# Reshaping a nanobody against a lipoyl-binding domain protein

The target is a lipoyl-binding domain-containing protein from Bacillus taeanensis, possibly just one domain of it, and the binder is a nanobody.

Target sequence: MKQVIEALYSPCHGKVEEVYVKLGAYVYEWEKLFVIRTTEQIEEVSIGISGKISKLNIQKGDIVNPDMILAELEDDFVISGSD

Starting nanobody: QVQLQESGGGLVQAGGSLRLSCTYSGQISSRYVMGWFRQAPGKERETVATISLSRGRAQYADAVKGRFTISRDNAKDTVYLEMNSLKPEDTAVYYCASFYHVVSNNYPLNWGQGTQVTVSS

Co-folded model of the target and the binder:
Amino acid sequence: MKQVIEALYSPCHGKVEEVYVKLGAYVYEWEKLFVIRTTEQIEEVSIGISGKISKLNIQKGDIVNPDMILAELEDDFVISGSD
Amino acid sequence: QVQLQESGGGLVQAGGSLRLSCTYSGQISSRYVMGWFRQAPGKERETVATISLSRGRAQYADAVKGRFTISRDNAKDTVYLEMNSLKPEDTAVYYCASFYHVVSNNYPLNWGQGTQVTVSS
Repeated sequence: MKQVIEALYSPCHGKVEEVYVKLGAYVYEWEKLFVIRTTEQIEEVSIGISGKISKLNIQKGDIVNPDMILAELEDDFVISGSD
Repeated sequence: QVQLQESGGGLVQAGGSLRLSCTYSGQISSRYVMGWFRQAPGKERETVATISLSRGRAQYADAVKGRFTISRDNAKDTVYLEMNSLKPEDTAVYYCASFYHVVSNNYPLNWGQGTQVTVSS
């Protein structure tokens, strides 16, 4: 089986005001991940795909920009009879 | 802006198959995810399947796993939804959408116009 890692880039320039997820947490589509304050507004950032947070590169207070990878997702594929 | 055009919907008997196509135009990057969503009358729009443009990572709603397959052809700027073993419960308007791996107020989902799928019993 092949594990797929997806990089989650910042949608904007700004300062991280909230981080709602932790390393190792499983997220479902549309769950809130971060709040980023831009010069013009607050951006609430939600996940568009599901998976496990395998890497978390930011914390509250960090300055981010669109070239930065904020987190990585991986498949949560588990060999079992369920979820 | 990204423009999306769905096709392939129609009427089919239960147990039948359909293949939906979504052609996208405009600038699209490896940060985009393409998806199929559906909305039955009186219900909220729900995710059916998604595929990342970066690595082709596909995800499916539980109700369609094993029956539906999402795929992409980057050379044709097209995403497909192959629907097999269709059930009356799959009856809905199916929408193609594009979005970044993350979604925000400035980067919302882009929606197609929708294509009707009707599965008769």

Residues are numbered sequentially along each chain, not by an antibody scheme. Every structure and binding change here comes from a computed assessment of the variant's interface, with nothing measured.

The starting design lays its third binding loop, CDR3, along a strand of the target. The binder's His101 and Val103 make backbone hydrogen bonds with the target's Gly48 and Ser46, while Ser104, Asn105 and Asn106 gather around the target's Glu43. In CDR2, Arg57 forms a salt bridge with the target's Asp75. The binder's Phe37, Phe99 and Leu109 rest against the target's Trp30.

## 1. R57F, V102W and L109W

With these three replacements, predicted affinity is lower. Originally, Arg57 pairs with the target's Asp75, Val102 nestles against its Leu8, Pro11 and Val45, and Leu109 meets its Trp30. The variant cannot be placed reliably. Lost charge pairing or crowding by the aromatic rings could be responsible, but no single replacement can be blamed.

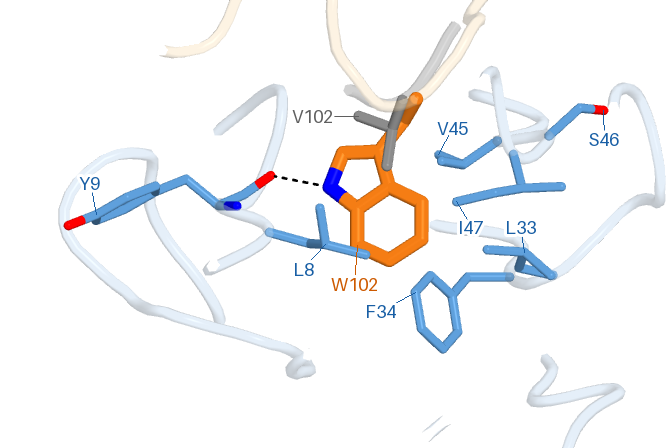
V102W near the target's Leu8, Val45 and Ile47, with the old side chain gray, the new one orange and target residues blue. These views use one predicted model apiece and draw its polar contacts as dashes; the description keeps to bonds found in a majority of the models.

## 2. H101G

The predicted effect of this CDR3 replacement is strongly positive. His101 hydrogen-bonds to the target's Glu6 and Ala7 and leans on Leu8 and Ile49. Glycine gives all that up, keeping only the backbone bond to Gly48.

The nanobody also shifts. Its Arg31 leaves the target's Tyr9 and Pro66 for a salt bridge with Glu6, and its Val33 moves from the target's Ile49 to Trp30. The histidine, for all its contacts, may have been blocking a better fit. H101G carries forward.

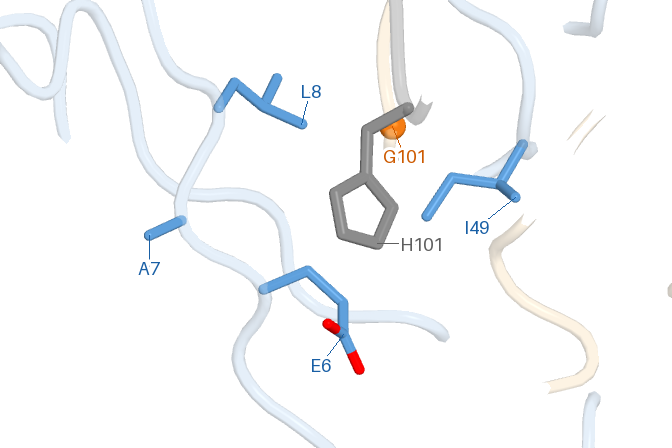
H101G beside the target's Glu6, Ala7, Leu8 and Ile49.

## 3. R55P, N105M and Y107L

Together, these lower predicted affinity sharply. In the best design so far, Arg55 hydrogen-bonds to the target's Ser50, the backbone of Asn105 bonds to Glu43, and Tyr107 spreads across Pro11, Cys12, Thr38 and Glu43. No dependable pose emerges afterward. Proline lacks arginine's hydrogen-bond donors and leucine covers less surface than tyrosine, so several losses may be adding up.

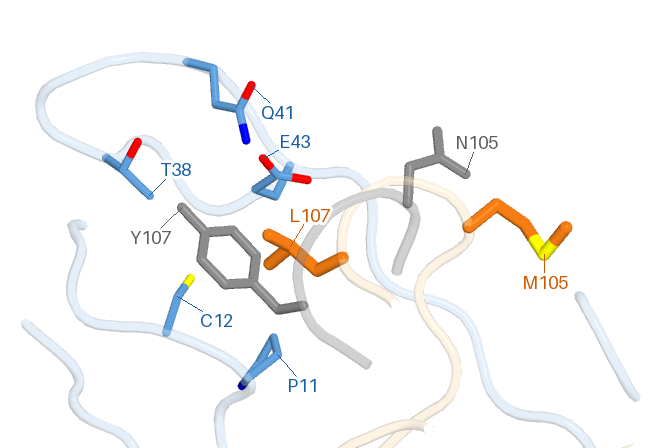
Y107L and N105M near the target's Pro11, Cys12, Thr38 and Glu43.

## 4. N106G

Glycine here has a large negative predicted effect. Asn106, in CDR3, holds the target's Glu43 through both backbone and side chain, and the variant's placement is uncertain. Removing the side chain takes away a hydrogen-bond donor and may also loosen the loop.

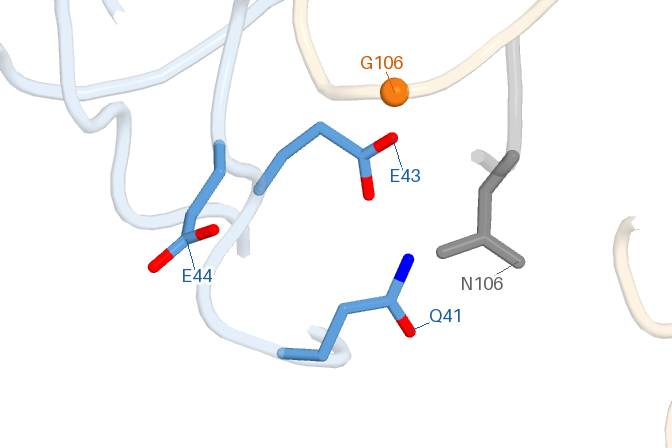
N106G, laid onto the earlier design's pose, with the target's Gln41, Glu43 and Glu44.

## 5. S54R

Predicted affinity is essentially unchanged by S54R. The CDR2 serine only grazes the target's Glu29 and Ile49, whereas arginine reaches Asp75 and Asp76 for salt bridges and lies against Phe77 and Val78. The new contacts bring no evident benefit, perhaps because immobilizing a long, water-loving side chain costs as much as it earns. Ser54 stays.

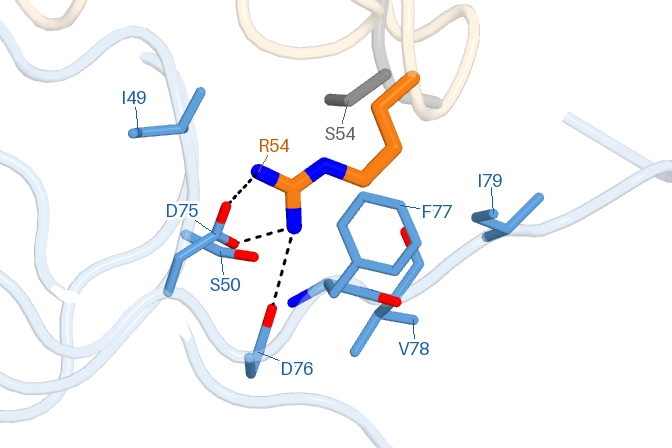
S54R with the target's Asp75, Asp76, Phe77 and Val78.

## 6. I51Y

This CDR2 replacement has a neutral predicted effect. Isoleucine and tyrosine both just brush the target's Trp30, so the ring adds little to the interface. The binder's Arg55 picks up a salt bridge with the target's Asp76, but the design keeps Ile51.

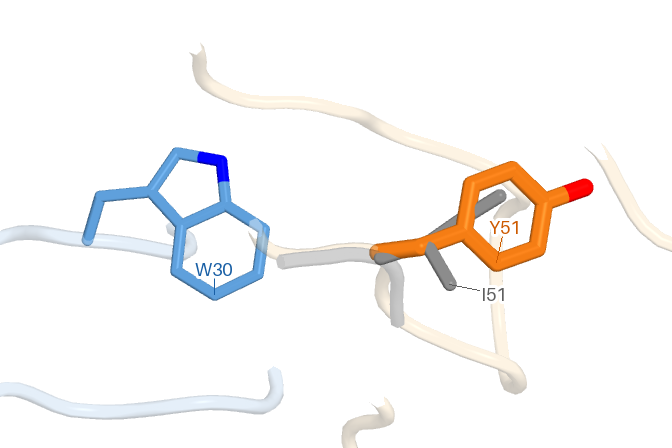
I51Y near the target's Trp30.

## 7. V103Q

Predicted affinity falls steeply with glutamine. Val103 pairs its backbone with the target's Ser46, and the variant has no trustworthy pose. Glutamine could make the same backbone bond in principle, but valine's branched side chain favors an extended strand and may be what holds this stretch in shape.

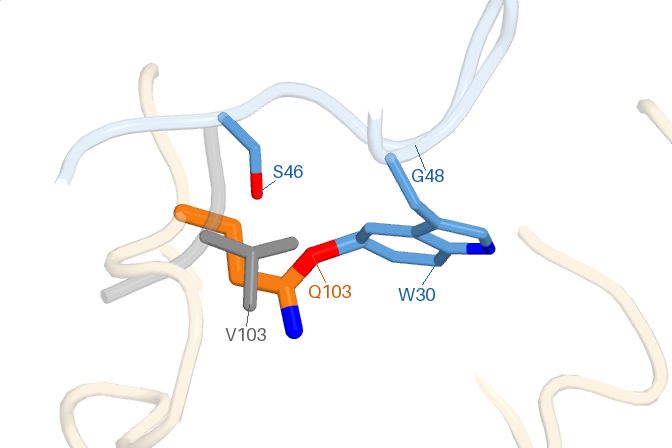
V103Q near the target's Trp30, Ser46 and Gly48.

## 8. N106L

The predicted effect is strongly negative. Leucine sits against the target's Gln41 and Glu43, but both of Asn106's hydrogen bonds to Glu43 disappear. A salt bridge gained between the binder's Arg55 and the target's Asp76 does not compensate. Taken with the glycine result, this suggests that the position needs a hydrogen-bonding group more than it needs bulk.

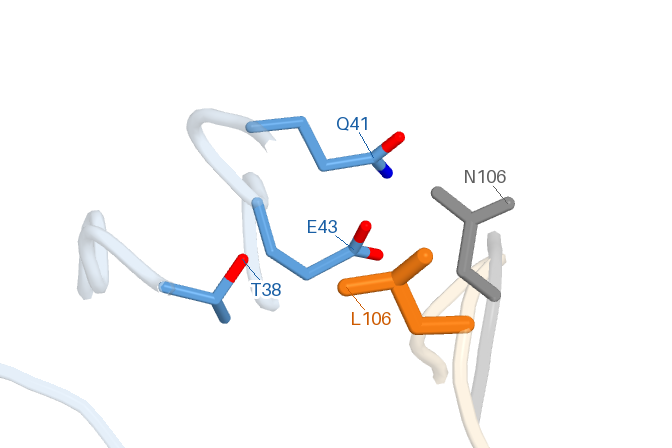
N106L beside the target's Thr38, Gln41 and Glu43.

## 9. T50E

Glutamate at this CDR2 position gives higher predicted affinity. Old and new side chains both lie against the target's Trp30, so the local contacts do not explain the gain. Farther away, the binder's Asn106 now meets the target's Gln41 and its Tyr107 hydrogen-bonds to Thr38, which may reflect a better-seated CDR3. T50E joins H101G in the best design so far.

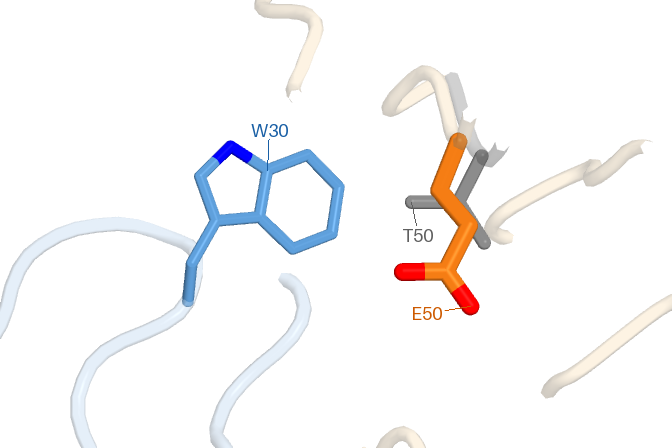
T50E against the target's Trp30.

## 10. M34I, Y100R and N106S

The combined predicted effect is positive. Position 34, in CDR1, has no lasting target contact as methionine or isoleucine. Arg100 turns tyrosine's hydrogen bond with the target's Glu6 into a salt bridge, a natural match for an acidic residue. Ser106 keeps both bonds to Glu43 and hydrogen-bonds to Gln41, which asparagine only leaned on. This step cannot apportion the credit, and all three replacements carry forward.

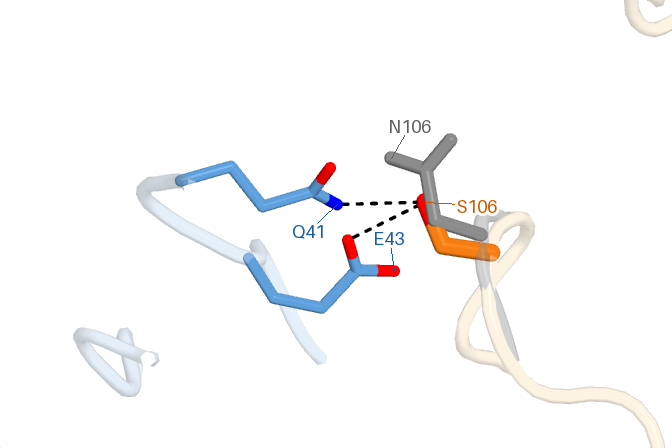
N106S with the target's Gln41 and Glu43.

## 11. Q59E

Predicted affinity holds level. Gln59, in CDR2, rests on the target's Trp30, and the similarly shaped glutamate does likewise. The contact seems indifferent to the added charge, and glutamine is retained.

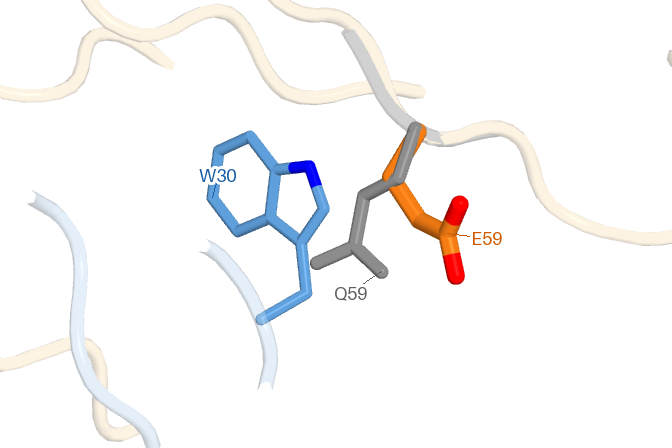
Q59E against the target's Trp30.

## 12. S106N

Restoring asparagine makes no appreciable difference to predicted affinity. Both bonds to the target's Glu43 survive, and the hydrogen bond to Gln41 passes from position 106 to the binder's Tyr107. Either small polar residue appears to serve, so the gain in step 10 probably comes from Y100R, M34I or both. Ser106 remains.

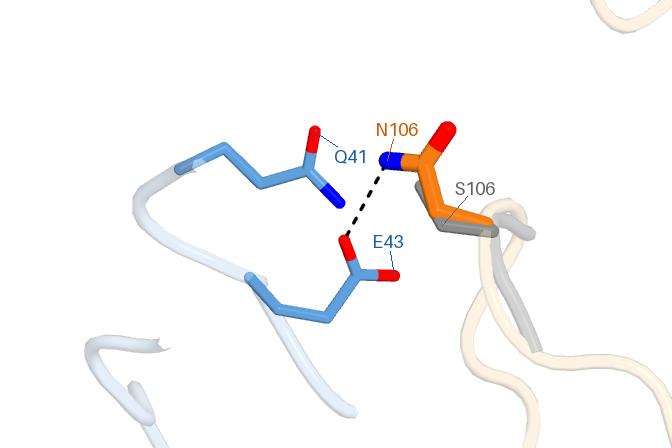
S106N with the target's Gln41 and Glu43.

## 13. R55P

On its own, this replacement has a large negative predicted effect. Arg55 now forms a salt bridge with the target's Glu29 as well as a hydrogen bond with Ser50. Proline makes neither, hardly reaches Glu29, and may also distort CDR2. This replacement could have been enough to cause the drop in step 3, which leaves the other two changes there unresolved.

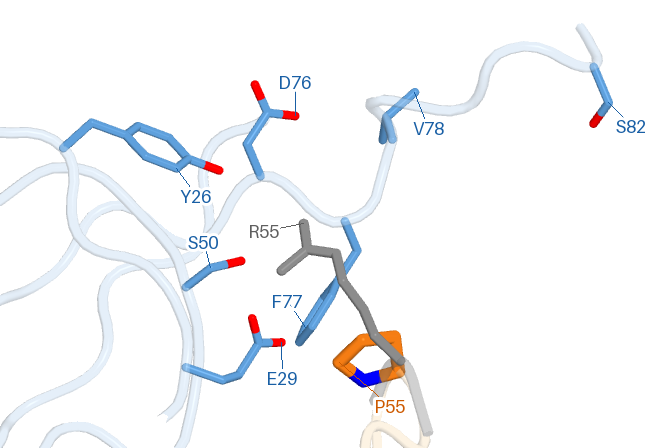
R55P near the target's Tyr26, Glu29 and Ser50.

## 14. Q59M

The predicted effect of methionine is negligible. It takes over glutamine's contact with the target's Trp30, and its greater hydrophobicity brings no apparent advantage against the ring. The best design so far stands.

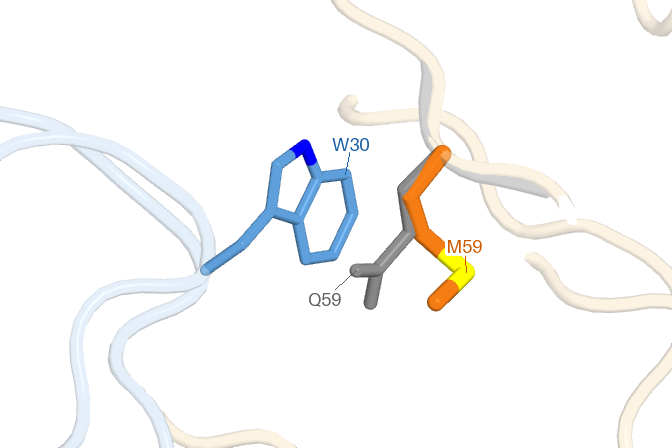
Q59M against the target's Trp30.

## 15. E50T, G101H and L109D

Predicted affinity is much lower with this trio. The binder's Thr50 loses the contact that glutamate makes with the target's Trp30, while Asp109 skims that ring where leucine has no persistent contact. His101 returns to the target's Glu6, Leu8 and Ile49, the pose shifts, and Arg100 loses its salt bridge with Glu6.

Histidine may be displacing the arginine from its partner. That would fit step 2, although the three replacements cannot be separated here.

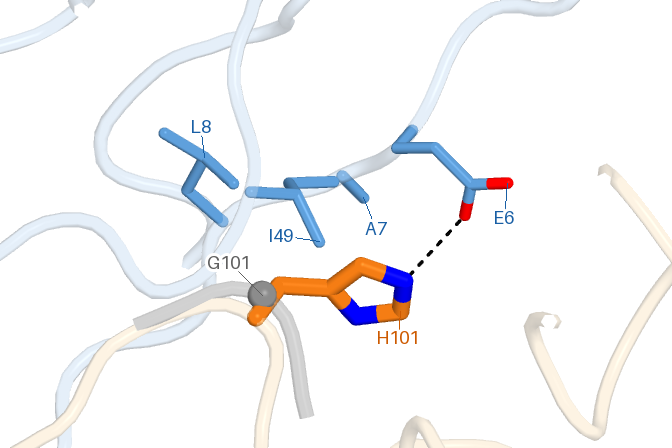
G101H beside the target's Glu6, Ala7, Leu8 and Ile49.

## 16. Q59N

Shortening glutamine to asparagine leaves predicted affinity about where it is. The contact with the target's Trp30 persists, as it does with glutamate and methionine. Position 59 looks tolerant, and Gln59 is kept.

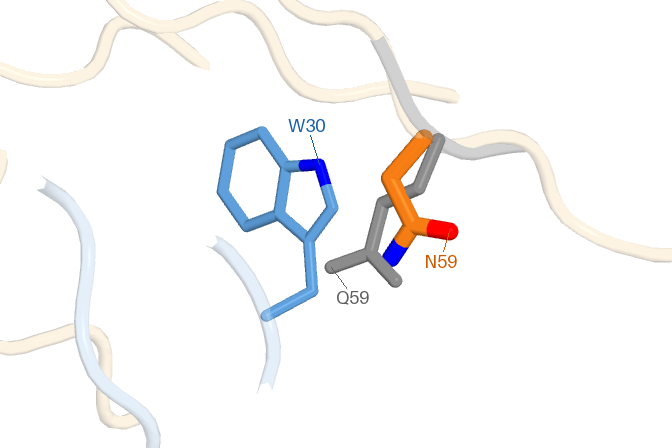
Q59N against the target's Trp30.

## 17. I51Y, R55K and Y107I

These replacements have a strongly negative predicted effect. Beforehand, Ile51 grazes the target's Trp30, Arg55 engages Glu29 and Ser50, and Tyr107 covers the patch around Pro11. The variant's binding arrangement is unresolved.

Since I51Y alone is neutral on an earlier design, suspicion falls on the other two. Lysine keeps the charge but lacks arginine's broad hydrogen-bonding group, and isoleucine cannot match tyrosine's flat surface.

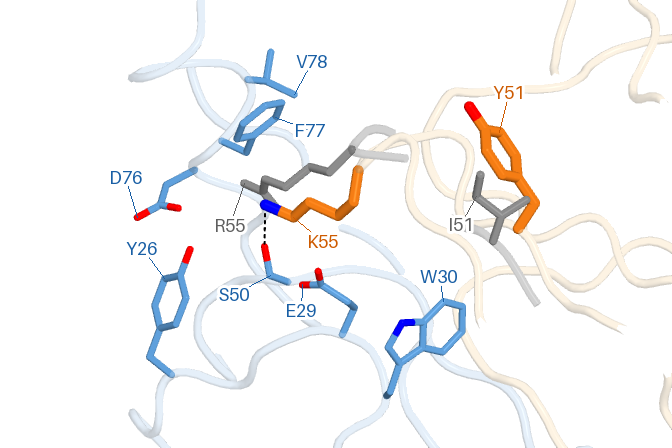
R55K and I51Y near the target's Glu29, Trp30 and Ser50.

## 18. S30W, G101Q and V102N

Predicted affinity drops a long way. The binder's Ser30, in CDR1, has no stable target contact, but Gly101 bonds to the target's Gly48 and Val102 sits against Leu8 and Val45. The variant yields no reliable pose. Glutamine may crowd the strand pairing, and asparagine is a poor match for a hydrophobic patch, though neither is tested alone.

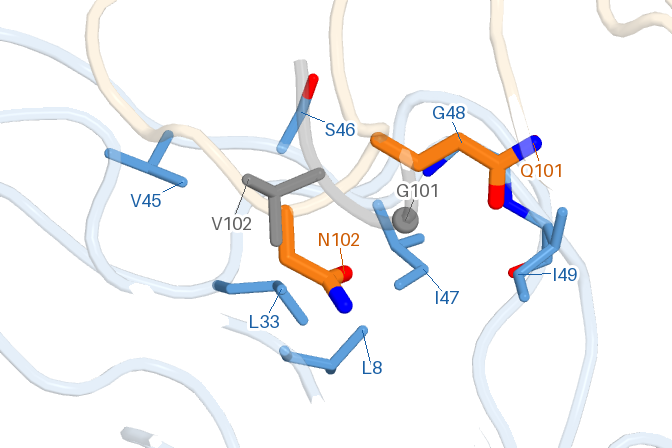
V102N and G101Q, laid onto the earlier design's pose, near the target's Leu8, Val45 and Gly48.

## 19. R57Q

The predicted effect is neutral. In the best design so far, Arg57 lies against the target's Glu29 and forms a salt bridge with it. Glutamine keeps the contact without the charge pairing, which may be dispensable because the binder's Arg55 also pairs with Glu29. Arg57 stays.

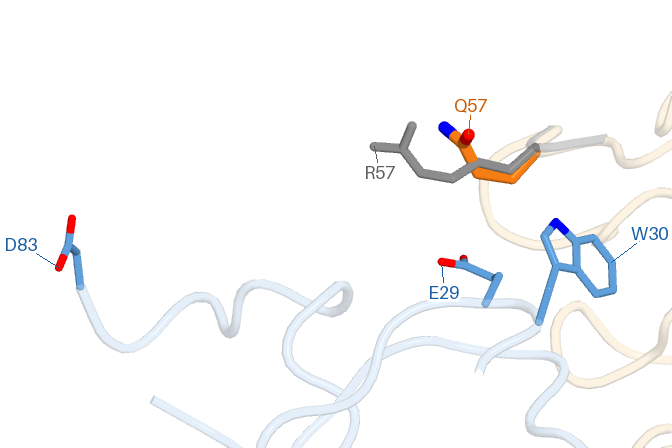
R57Q near the target's Glu29, Trp30 and Asp83.

## What this target wants

The best design overall comes from step 10 and carries M34I, T50E, Y100R, H101G and N106S. Its predicted affinity is far higher than the starting design's, and its interface is modelled with confidence.

Final nanobody: QVQLQESGGGLVQAGGSLRLSCTYSGQISSRYVIGWFRQAPGKERETVAEISLSRGRAQYADAVKGRFTISRDNAKDTVYLEMNSLKPEDTAVYYCASFRGVVSNSYPLNWGQGTQVTVSS

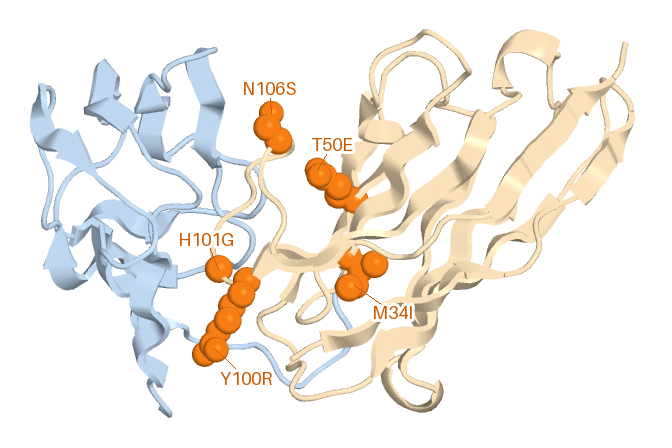
The final complex, with the target pale blue, the binder pale orange and side chains that differ from the start as orange spheres.

The predictions favor a CDR3 that pairs backbone to backbone with the target's Ser46 and Gly48. That means glycine rather than histidine at binder position 101, and valine rather than glutamine at 103. Position 106 does best with serine or asparagine, able to hydrogen-bond to the target's Glu43. Val102 and Tyr107 cover the patches around the target's Leu8 and Pro11 and look worth keeping, though both are only replaced in combinations.

Outside CDR3, the predictions favor Glu50 over threonine beside the target's Trp30, and Arg55 facing its Glu29 and Ser50. The binder's Arg100 and Arg31 also meet acidic target residues, Glu6 and Asp75, but their separate contributions are untested. Positions 51, 54, 57 and 59 accept the single replacements tried, without a predicted gain.

The changes to avoid are bulk at 101, glutamine at 103, proline at 55, and glycine or leucine at 106. Extra contacts do not by themselves raise predicted affinity on this target, and the largest predicted gain comes from taking a side chain away.